Scientist: Our target is a glutaredoxin/thioredoxin-like protein from the Parcubacteria group, possibly just one domain: MKKITLDVLTTPGCIHCDEFLDFWQLIAGEWPNVTMREISIITIEGQVLARKHQMFAAPSIIVNDEVFASGGFNTVKFVEKIRELSI

The starting binder is a nanobody: QVQLVESGGGSVQAGGSLRLSCAASGNTSGVEVMGWFRQAPGKEREGVAALLTGSGTTYYADSVKGRFTVSLDNAKNTVYLQMNSLKPEDTALYYCAAFKSVDGGGYGGYITPRYWGQGTQVTVSA

A model of the two together, with the target as the first chain:
Amino acid sequence: MKKITLDVLTTPGCIHCDEFLDFWQLIAGEWPNVTMREISIITIEGQVLARKHQMFAAPSIIVNDEVFASGGFNTVKFVEKIRELSI
Amino acid sequence: QVQLVESGGGSVQAGGSLRLSCAASGNTSGVEVMGWFRQAPGKEREGVAALLTGSGTTYYADSVKGRFTVSLDNAKNTVYLQMNSLKPEDTALYYCAAFKSVDGGGYGGYITPRYWGQGTQVTVSA
């Protein structure tokens, strides 16, 4: 399977970030090709990524350095994206 | 708006089996993922198994692959976790979770509210 980067930009107290991270924890075992990083906006790296991707809402879900979704997400569409990129 | 009720927990000896159930009720339209988490004392909660309700695709943590099977009865909105070859390390409080997609409105794509059950205890003796 092709290697995939998954960067999740978060803010403190972000309910929808927690929803995504919980969802990822359920499915991650089937995607050993995906390297996930949780990156808080309050860190220097978080501020750099937020500026690069013009983040306006958390979570920002970034797959292979391209924003997949921000402010929320859809589970089925996310799995479809990862499956497509893994081939 | 989604209520989840787990059942089937209990005590067994290592090598034994248990079957957990999680019945979803209320406004279940749009529930796209159902799955199981567990939390042992002193440890962080971890994902165990999940199922996409539309396609039937299943997901497992590496620690349970080949021993646990998740399945869905769509008619009853009930997900099951069949746990075989149980180990003391499987001792935990097991939680059902459901993920529902809703339209986030004019600005958004989807948001995905997550619902939890109250948990059911599984204890595996050596």
């Amino acid at each position: 399977m092709k290697k995939i980067t998954l960067d999740v930009l978060t803010t403190p107290g972000c309910i929808h970030c927690d929803e995504f991270l919980d969802f990822w924890q359920l499915i991650a075992g089937e995607w050993p090709n995906v390297t996930m990083r949780e990156i808080s906006i309050i860190t220097i790296e978080g501020q750099v990524l937020a500026r690069k991707h013009q983040m306006f809402a958390a979570p920002s879900i970034i797959v292979n350095d391209e924003v997949f979704a921000s402010g929320g997400f859809n589970t089925v569409k996310f799995v479809e994206k990862i499956r497509e990129l893994s081939i | 708006q989604v209520q989840l009720v787990e059942s089937g927990g209990g005590s067994v000896q290592a090598g034994g089996s248990l079957r957990l159930s999680c019945a979803a009720s209320g406004n279940t339209s749009g529930v796209e993922v159902m799955g199981w988490f567990r939390q042992a004392p002193g440890k962080e909660r971890e994902g165990v198994a999940a199922l996409l309700t539309g396609s039937g695709t299943t997901y497992y943590a590496d620690s349970v692959k080949g021993r646990f099977t998740v399945s869905l009865d769509n008619a009853k909105n009930t997900v099951y976790l069949q746990m075989n070859s149980l180990k003391p390390e499987d001792t935990a409080l097991y939680y059902c979770a459901a993920f529902k997609s809703v339209d986030g409105g004019g600005y958004g794509g989807y948001i995905t509210p997550r619902y939890w059950g109250q948990g059911t205890q599984v204890t595996v003796s050596a």

Where does it sit?

Colleague: On a mainly helical face, including target residues Asp22, Phe23, Leu26 and Thr75, beside a loop carrying Phe73. Numbering is sequential along each chain. All structures and binding outcomes here are model predictions, not measurements.

Scientist: The first trial swaps binder Thr58 to Arg, Tyr59 to Ala and Ser101 to Thr. Thr58 grazes target Glu30, Tyr59 rests on Ile27 and Glu30, and Ser101 hydrogen-bonds to Asn74.

Colleague: Predicted affinity rises, making this the working design. Arg58 and Ala59 keep the old contacts, Thr101 touches Asn74 without the bond, and binder Leu52 reaches target Val79. Removing the ring may allow closer seating, but no swap is isolated.

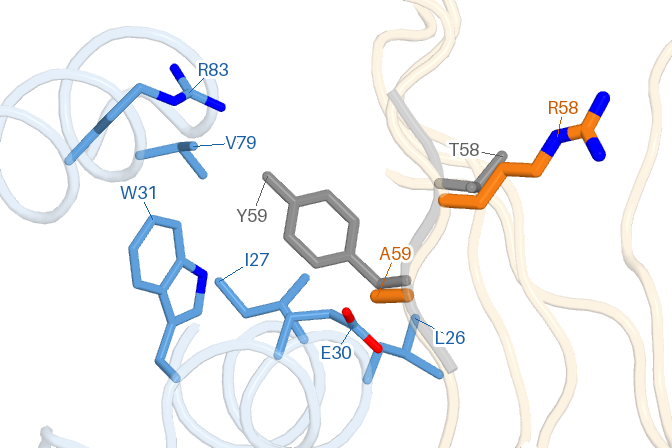
Tyr59 to Ala and Thr58 to Arg near target Ile27 and Glu30, with old side chains gray, new ones orange and target residues blue. The close-ups each come from a single predicted structure, whose polar contacts are dashed; the text goes by what most predictions agree on, which may be fewer bonds.

Scientist: What about Ile111 to Phe, in CDR3 against target His16?

Colleague: Computed binding goes down sharply. Phe111 still meets His16, but binder Tyr60 loses its backbone bond to target Glu30. Perhaps the rigid ring shifts the whole binder.

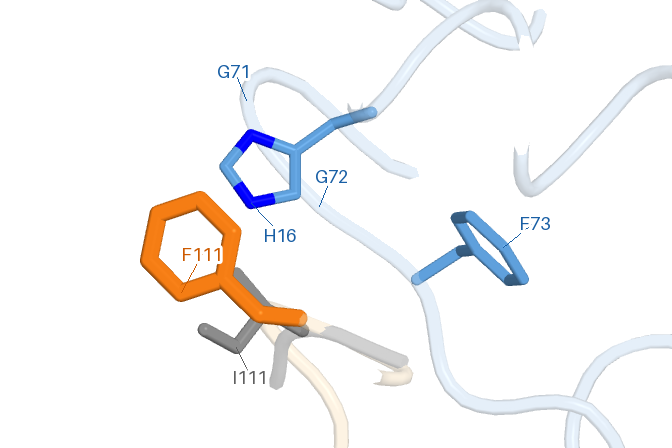
Ile111 to Phe beside target His16 and Phe73.

Scientist: Next, Thr57 to Asp and Tyr107 to Ser. Thr57 skims target Arg83, while Tyr107 lies against target Phe56 and Ala57.

Colleague: A predicted gain, so both join the working design. Asp57 forms a salt bridge with Arg83, while Ser107 only brushes target Ser70 and Gly72. The charge pairing plausibly helps, though credit cannot be divided.

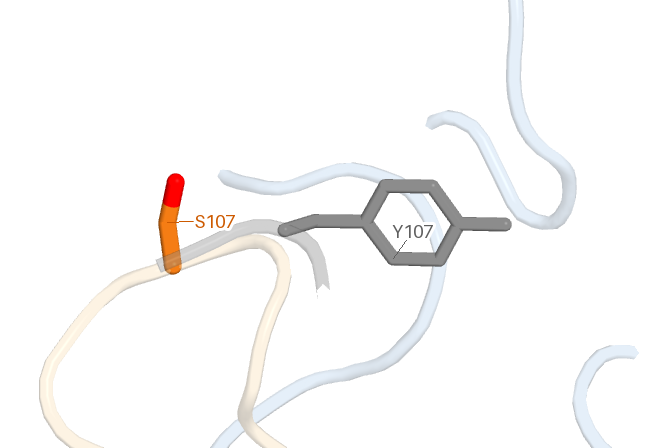
Tyr107 to Ser, with the old binder overlaid on the new pose and no target residue near enough to draw.

Scientist: Take Glu32 to Ser, Ala59 to Val and Phe99 to Trp. Glu32 hydrogen-bonds to target Thr75 and touches Val76, Ala59 meets Ile27 and Glu30, and Phe99 covers Asp22, Phe23 and Leu26.

Colleague: Predicted affinity falls steeply. Ser32 loses Val76, Val59 keeps its partners, and Trp99 adds a bond to target Glu19's backbone. Hydrogen bonds to target Gln25, Gly29 and Glu30 break, though another to Gln25 forms. Added bulk may displace the binder.

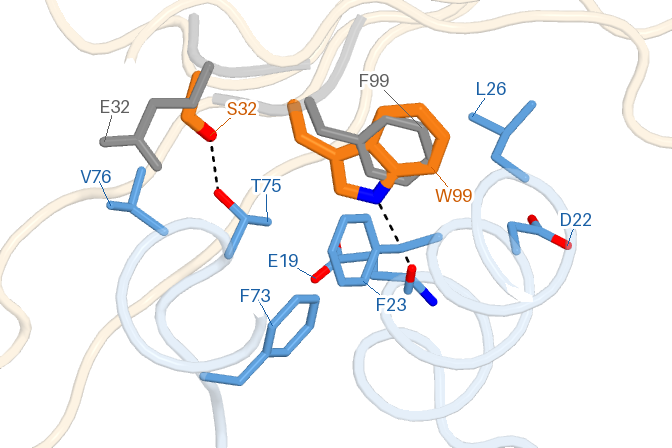
Phe99 to Trp and Glu32 to Ser near target Phe23, Leu26 and Thr75.

Scientist: And Phe99 to Trp alone, on that same patch?

Colleague: It is predicted to be very harmful, and no reliable pose emerges. The larger ring probably doesn't fit.

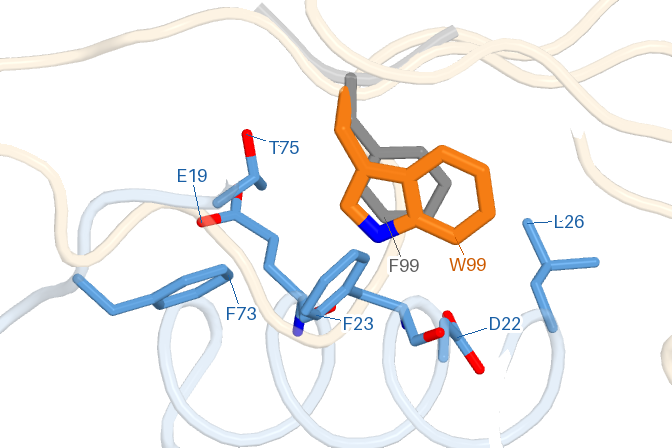
Phe99 to Trp, overlaid on the earlier pose near target Asp22, Phe23 and Leu26.

Scientist: Phe99 to Tyr there adds only a hydroxyl.

Colleague: The predicted loss is large. Tyr99 touches target Phe23 and bonds to its backbone, but leaves Asp22 and Leu26. This spot seems to want phenylalanine's size and nonpolar edge.

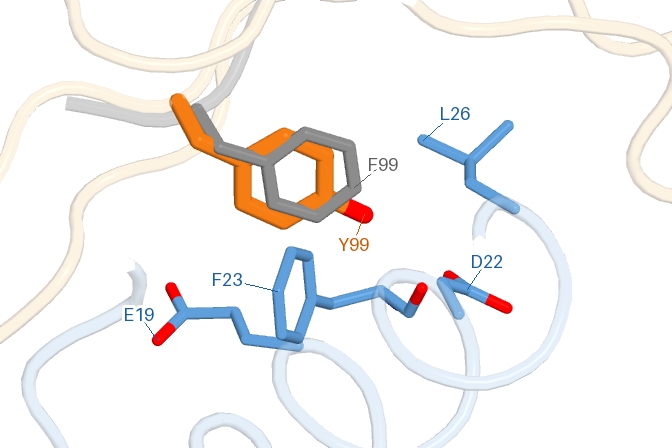
Phe99 to Tyr near target Asp22, Phe23 and Leu26.

Scientist: Now Val33 to Met, Ala59 to Leu and Thr112 to Trp. Val33 contacts target Phe23 and Thr75, Ala59 contacts Ile27 and Glu30, and Thr112 touches Phe73 and bonds to its backbone.

Colleague: Computed binding goes far down, with no trustworthy placement. All three grow, so crowding is plausible, but the culprit is unknown.

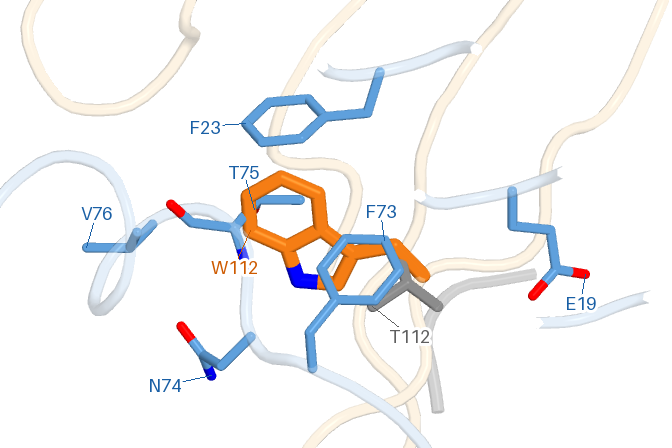
Thr112 to Trp, overlaid on the earlier pose near target Phe73 and Thr75.

Scientist: Suppose we revert Asp57 to Thr, Arg58 to Thr and Ala59 to Tyr. Asp57 pairs with target Arg83, Arg58 grazes Glu30, and Ala59 meets Ile27 and Glu30.

Colleague: Predicted affinity falls a long way. Thr57 has no stable partner, while the others keep their contacts. The missing salt bridge and restored bulk could both matter.

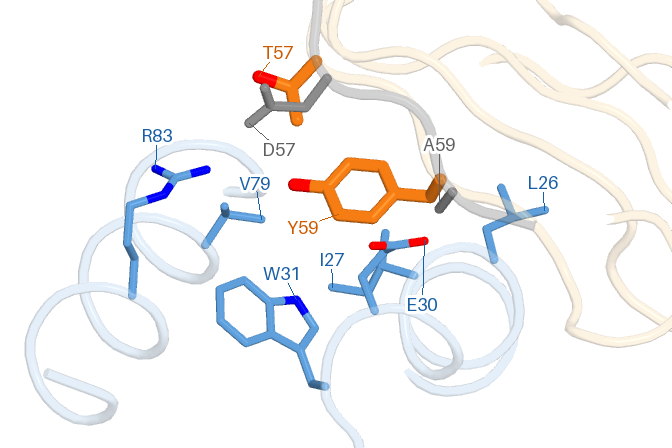
Ala59 to Tyr and Asp57 to Thr near target Ile27, Glu30 and Arg83.

Scientist: How about Glu32 to Gln, at target Thr75 and Val76, with Ala59 to Lys, at Ile27 and Glu30?

Colleague: The pair is predicted to be harmful. Both retain their contacts, but Lys59 puts positive charge near target Arg83, which may repel it.

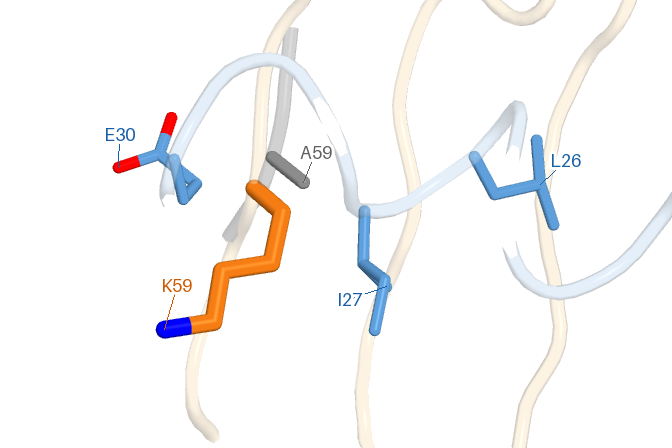
Ala59 to Lys near target Leu26, Ile27 and Glu30.

Scientist: Then Asp57 to Glu and Thr112 to Ile? The first bridges to target Arg83, and the second touches Phe73 and bonds to its backbone.

Colleague: A large predicted loss. Glu57 preserves the bridge. Ile112 touches Phe73 and Thr75 but lacks the bond, and binder Tyr110 slips off target Asn74 and Lys77. That points toward the missing hydroxyl, without proving it.

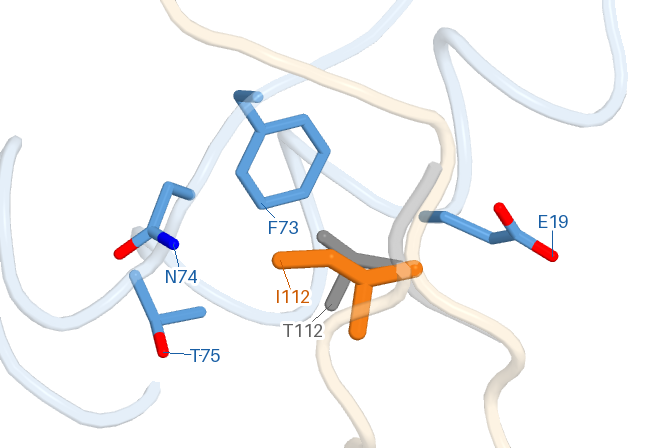
Thr112 to Ile beside target Phe73 and Thr75.

Scientist: Consider Ala50 to Gln, against target Leu26, with Thr112 to Ser, at Phe73.

Colleague: Computed binding goes down heavily, leaving the pose uncertain. Serine keeps a hydroxyl but lacks threonine's methyl, and glutamine brings polar bulk to a leucine. Either might be responsible.

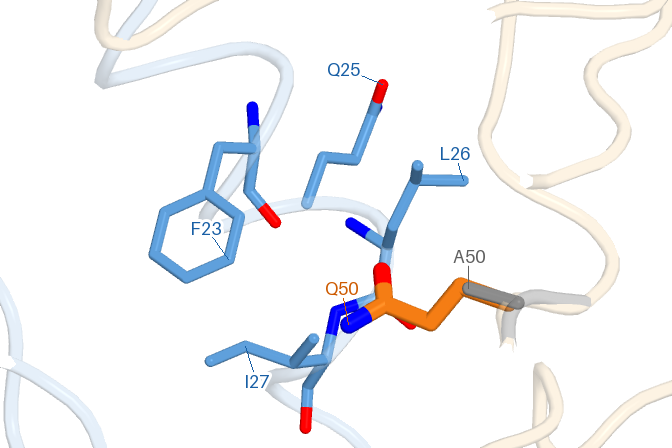
Ala50 to Gln, overlaid on the earlier pose near target Leu26.

Scientist: And Val33 to Gln alone, where valine meets target Phe23 and Thr75?

Colleague: That is predicted to be severely harmful, with no dependable pose. A longer, polar side chain probably suits this snug, greasy contact poorly.

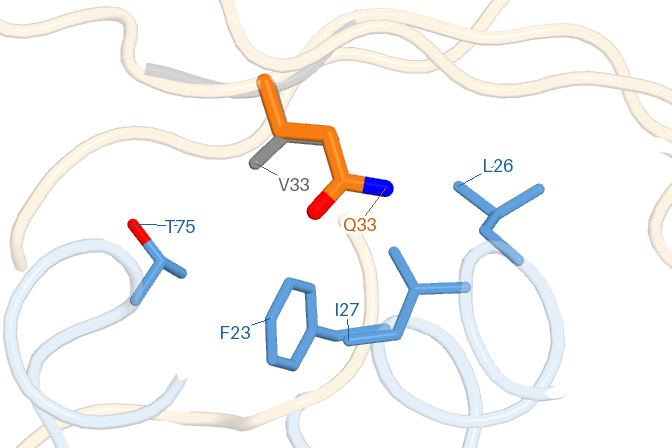
Val33 to Gln, overlaid on the earlier pose near target Phe23 and Thr75.

Scientist: What of Pro113 to Ile? The proline just brushes target Glu19.

Colleague: Predicted affinity rises, and the swap enters the working design. Ile113 also hardly touches Glu19, but binder Arg114 moves its backbone bond from target Asp18 to Glu19, and Ile111 eases off His16. Removing proline may let the loop settle differently.

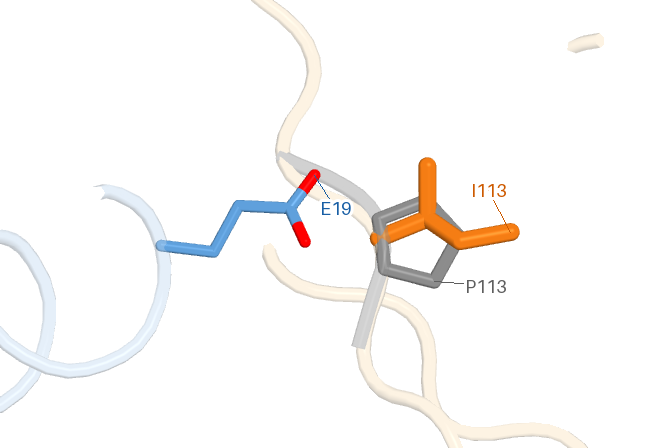
Pro113 to Ile beside target Glu19.

Scientist: Next, Tyr110 to Phe, Thr112 to Arg and Arg114 to Asn. The first two bond to target Phe73's backbone, Tyr110 also touches Asn74, and Arg114 bonds to Glu19 and salt-bridges Asp22.

Colleague: The predicted loss is severe, and the binder cannot be placed reliably. Losing both the threonine hydroxyl and the arginine's charge pairing is a likely reason.

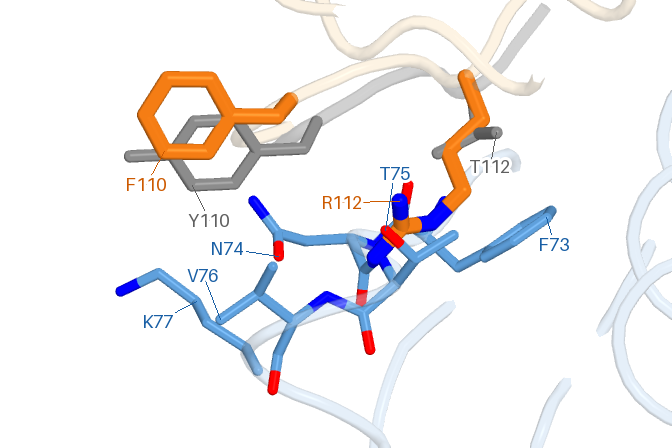
Thr112 to Arg and Tyr110 to Phe, overlaid on the earlier pose near target Phe73 and Asn74.

Scientist: Now Glu32 to Thr, Tyr110 to Arg and Ile111 to Leu. Glu32 engages target Thr75 and Val76, Tyr110 engages Phe73 and Asn74, and Ile111 skims His16 and Phe73.

Colleague: Computed binding goes up, giving a new working design. Thr32 keeps both contacts, Arg110 keeps the backbone pairing, and Leu111 settles against His16. Binder Gly109 gains a backbone bond to Asn74, which positions 101 and 110 release. The loop may fit better, though no swap earns sole credit.

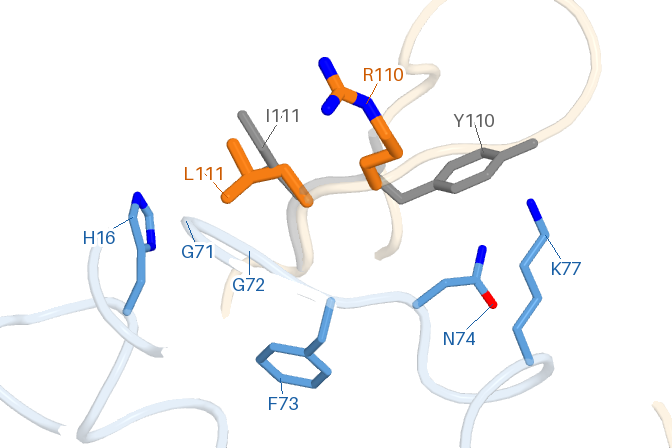
Tyr110 to Arg and Ile111 to Leu near target His16, Phe73 and Asn74.

Scientist: What about Leu111 to Arg, at target His16, with Arg114 to His, at Glu19 and Asp22?

Colleague: Predicted affinity falls. Arg111 bonds to His16 and salt-bridges Glu19, but His114 trades the Asp22 bridge for a hydrogen bond. Binder Gly109 and Arg110 lose their backbone bonds to the target loop, possibly outweighing the additions.

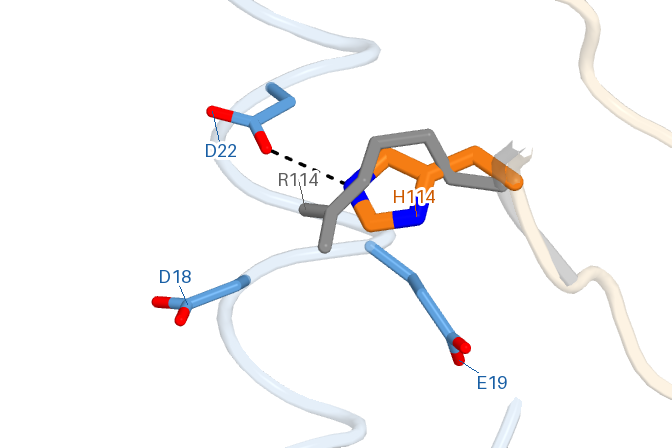
Arg114 to His near target Asp18, Glu19 and Asp22.

Scientist: Take Asp57 to Tyr, Leu111 to Asp and Ile113 to Phe. Asp57 pairs with target Arg83, Leu111 rests on His16, and Ile113 grazes His16 and Glu19.

Colleague: Together they are predicted to be harmful. Tyr57 touches target Glu30 and Val79 and bonds to Trp31, while Phe113 takes over His16 from position 111. The Arg83 bridge and two backbone bonds to the target loop vanish, which may explain it.

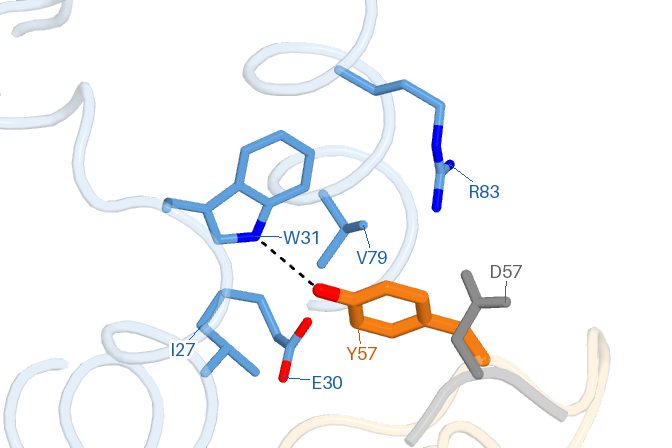
Asp57 to Tyr near target Glu30, Trp31, Val79 and Arg83.

Scientist: Which design is best overall?

Colleague: The working design with Thr32, Asp57, Arg58, Ala59, Thr101, Ser107, Arg110, Leu111 and Ile113. Its predicted binding is far better than the start's, and its interface is confidently modelled: QVQLVESGGGSVQAGGSLRLSCAASGNTSGVTVMGWFRQAPGKEREGVAALLTGSGDRAYADSVKGRFTVSLDNAKNTVYLQMNSLKPEDTALYYCAAFKTVDGGGSGGRLTIRYWGQGTQVTVSA

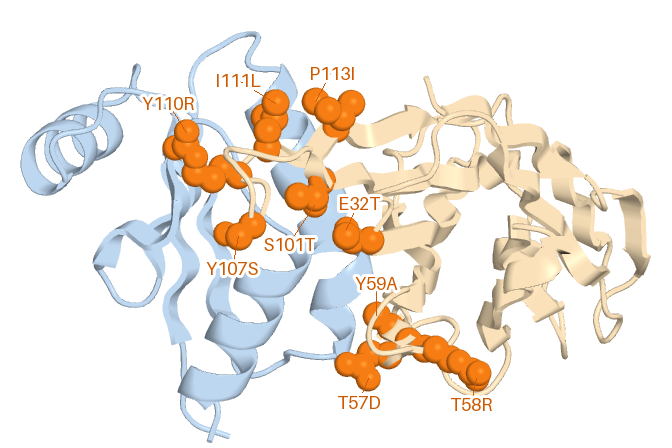
The final complex, target pale blue and binder pale orange, with changed side chains as orange spheres.

Scientist: So what does this target want?

Colleague: The predictions favor closely fitting nonpolar side chains, binder Phe99 and Val33, against target Phe23, with Phe99 and Ala50 on Leu26. They favor charge pairs at the edges: binder Asp57 with target Arg83, and binder Arg114 with target Asp22. Along the target's Phe73 loop they favor backbone pairing and binder Thr112, with Leu111 against target His16.

Avoid larger or more polar residues at binder 33 and 99, and phenylalanine at 111. Keeping 59 small and uncharged and retaining Thr112 also look safer, although that evidence comes only from combined swaps.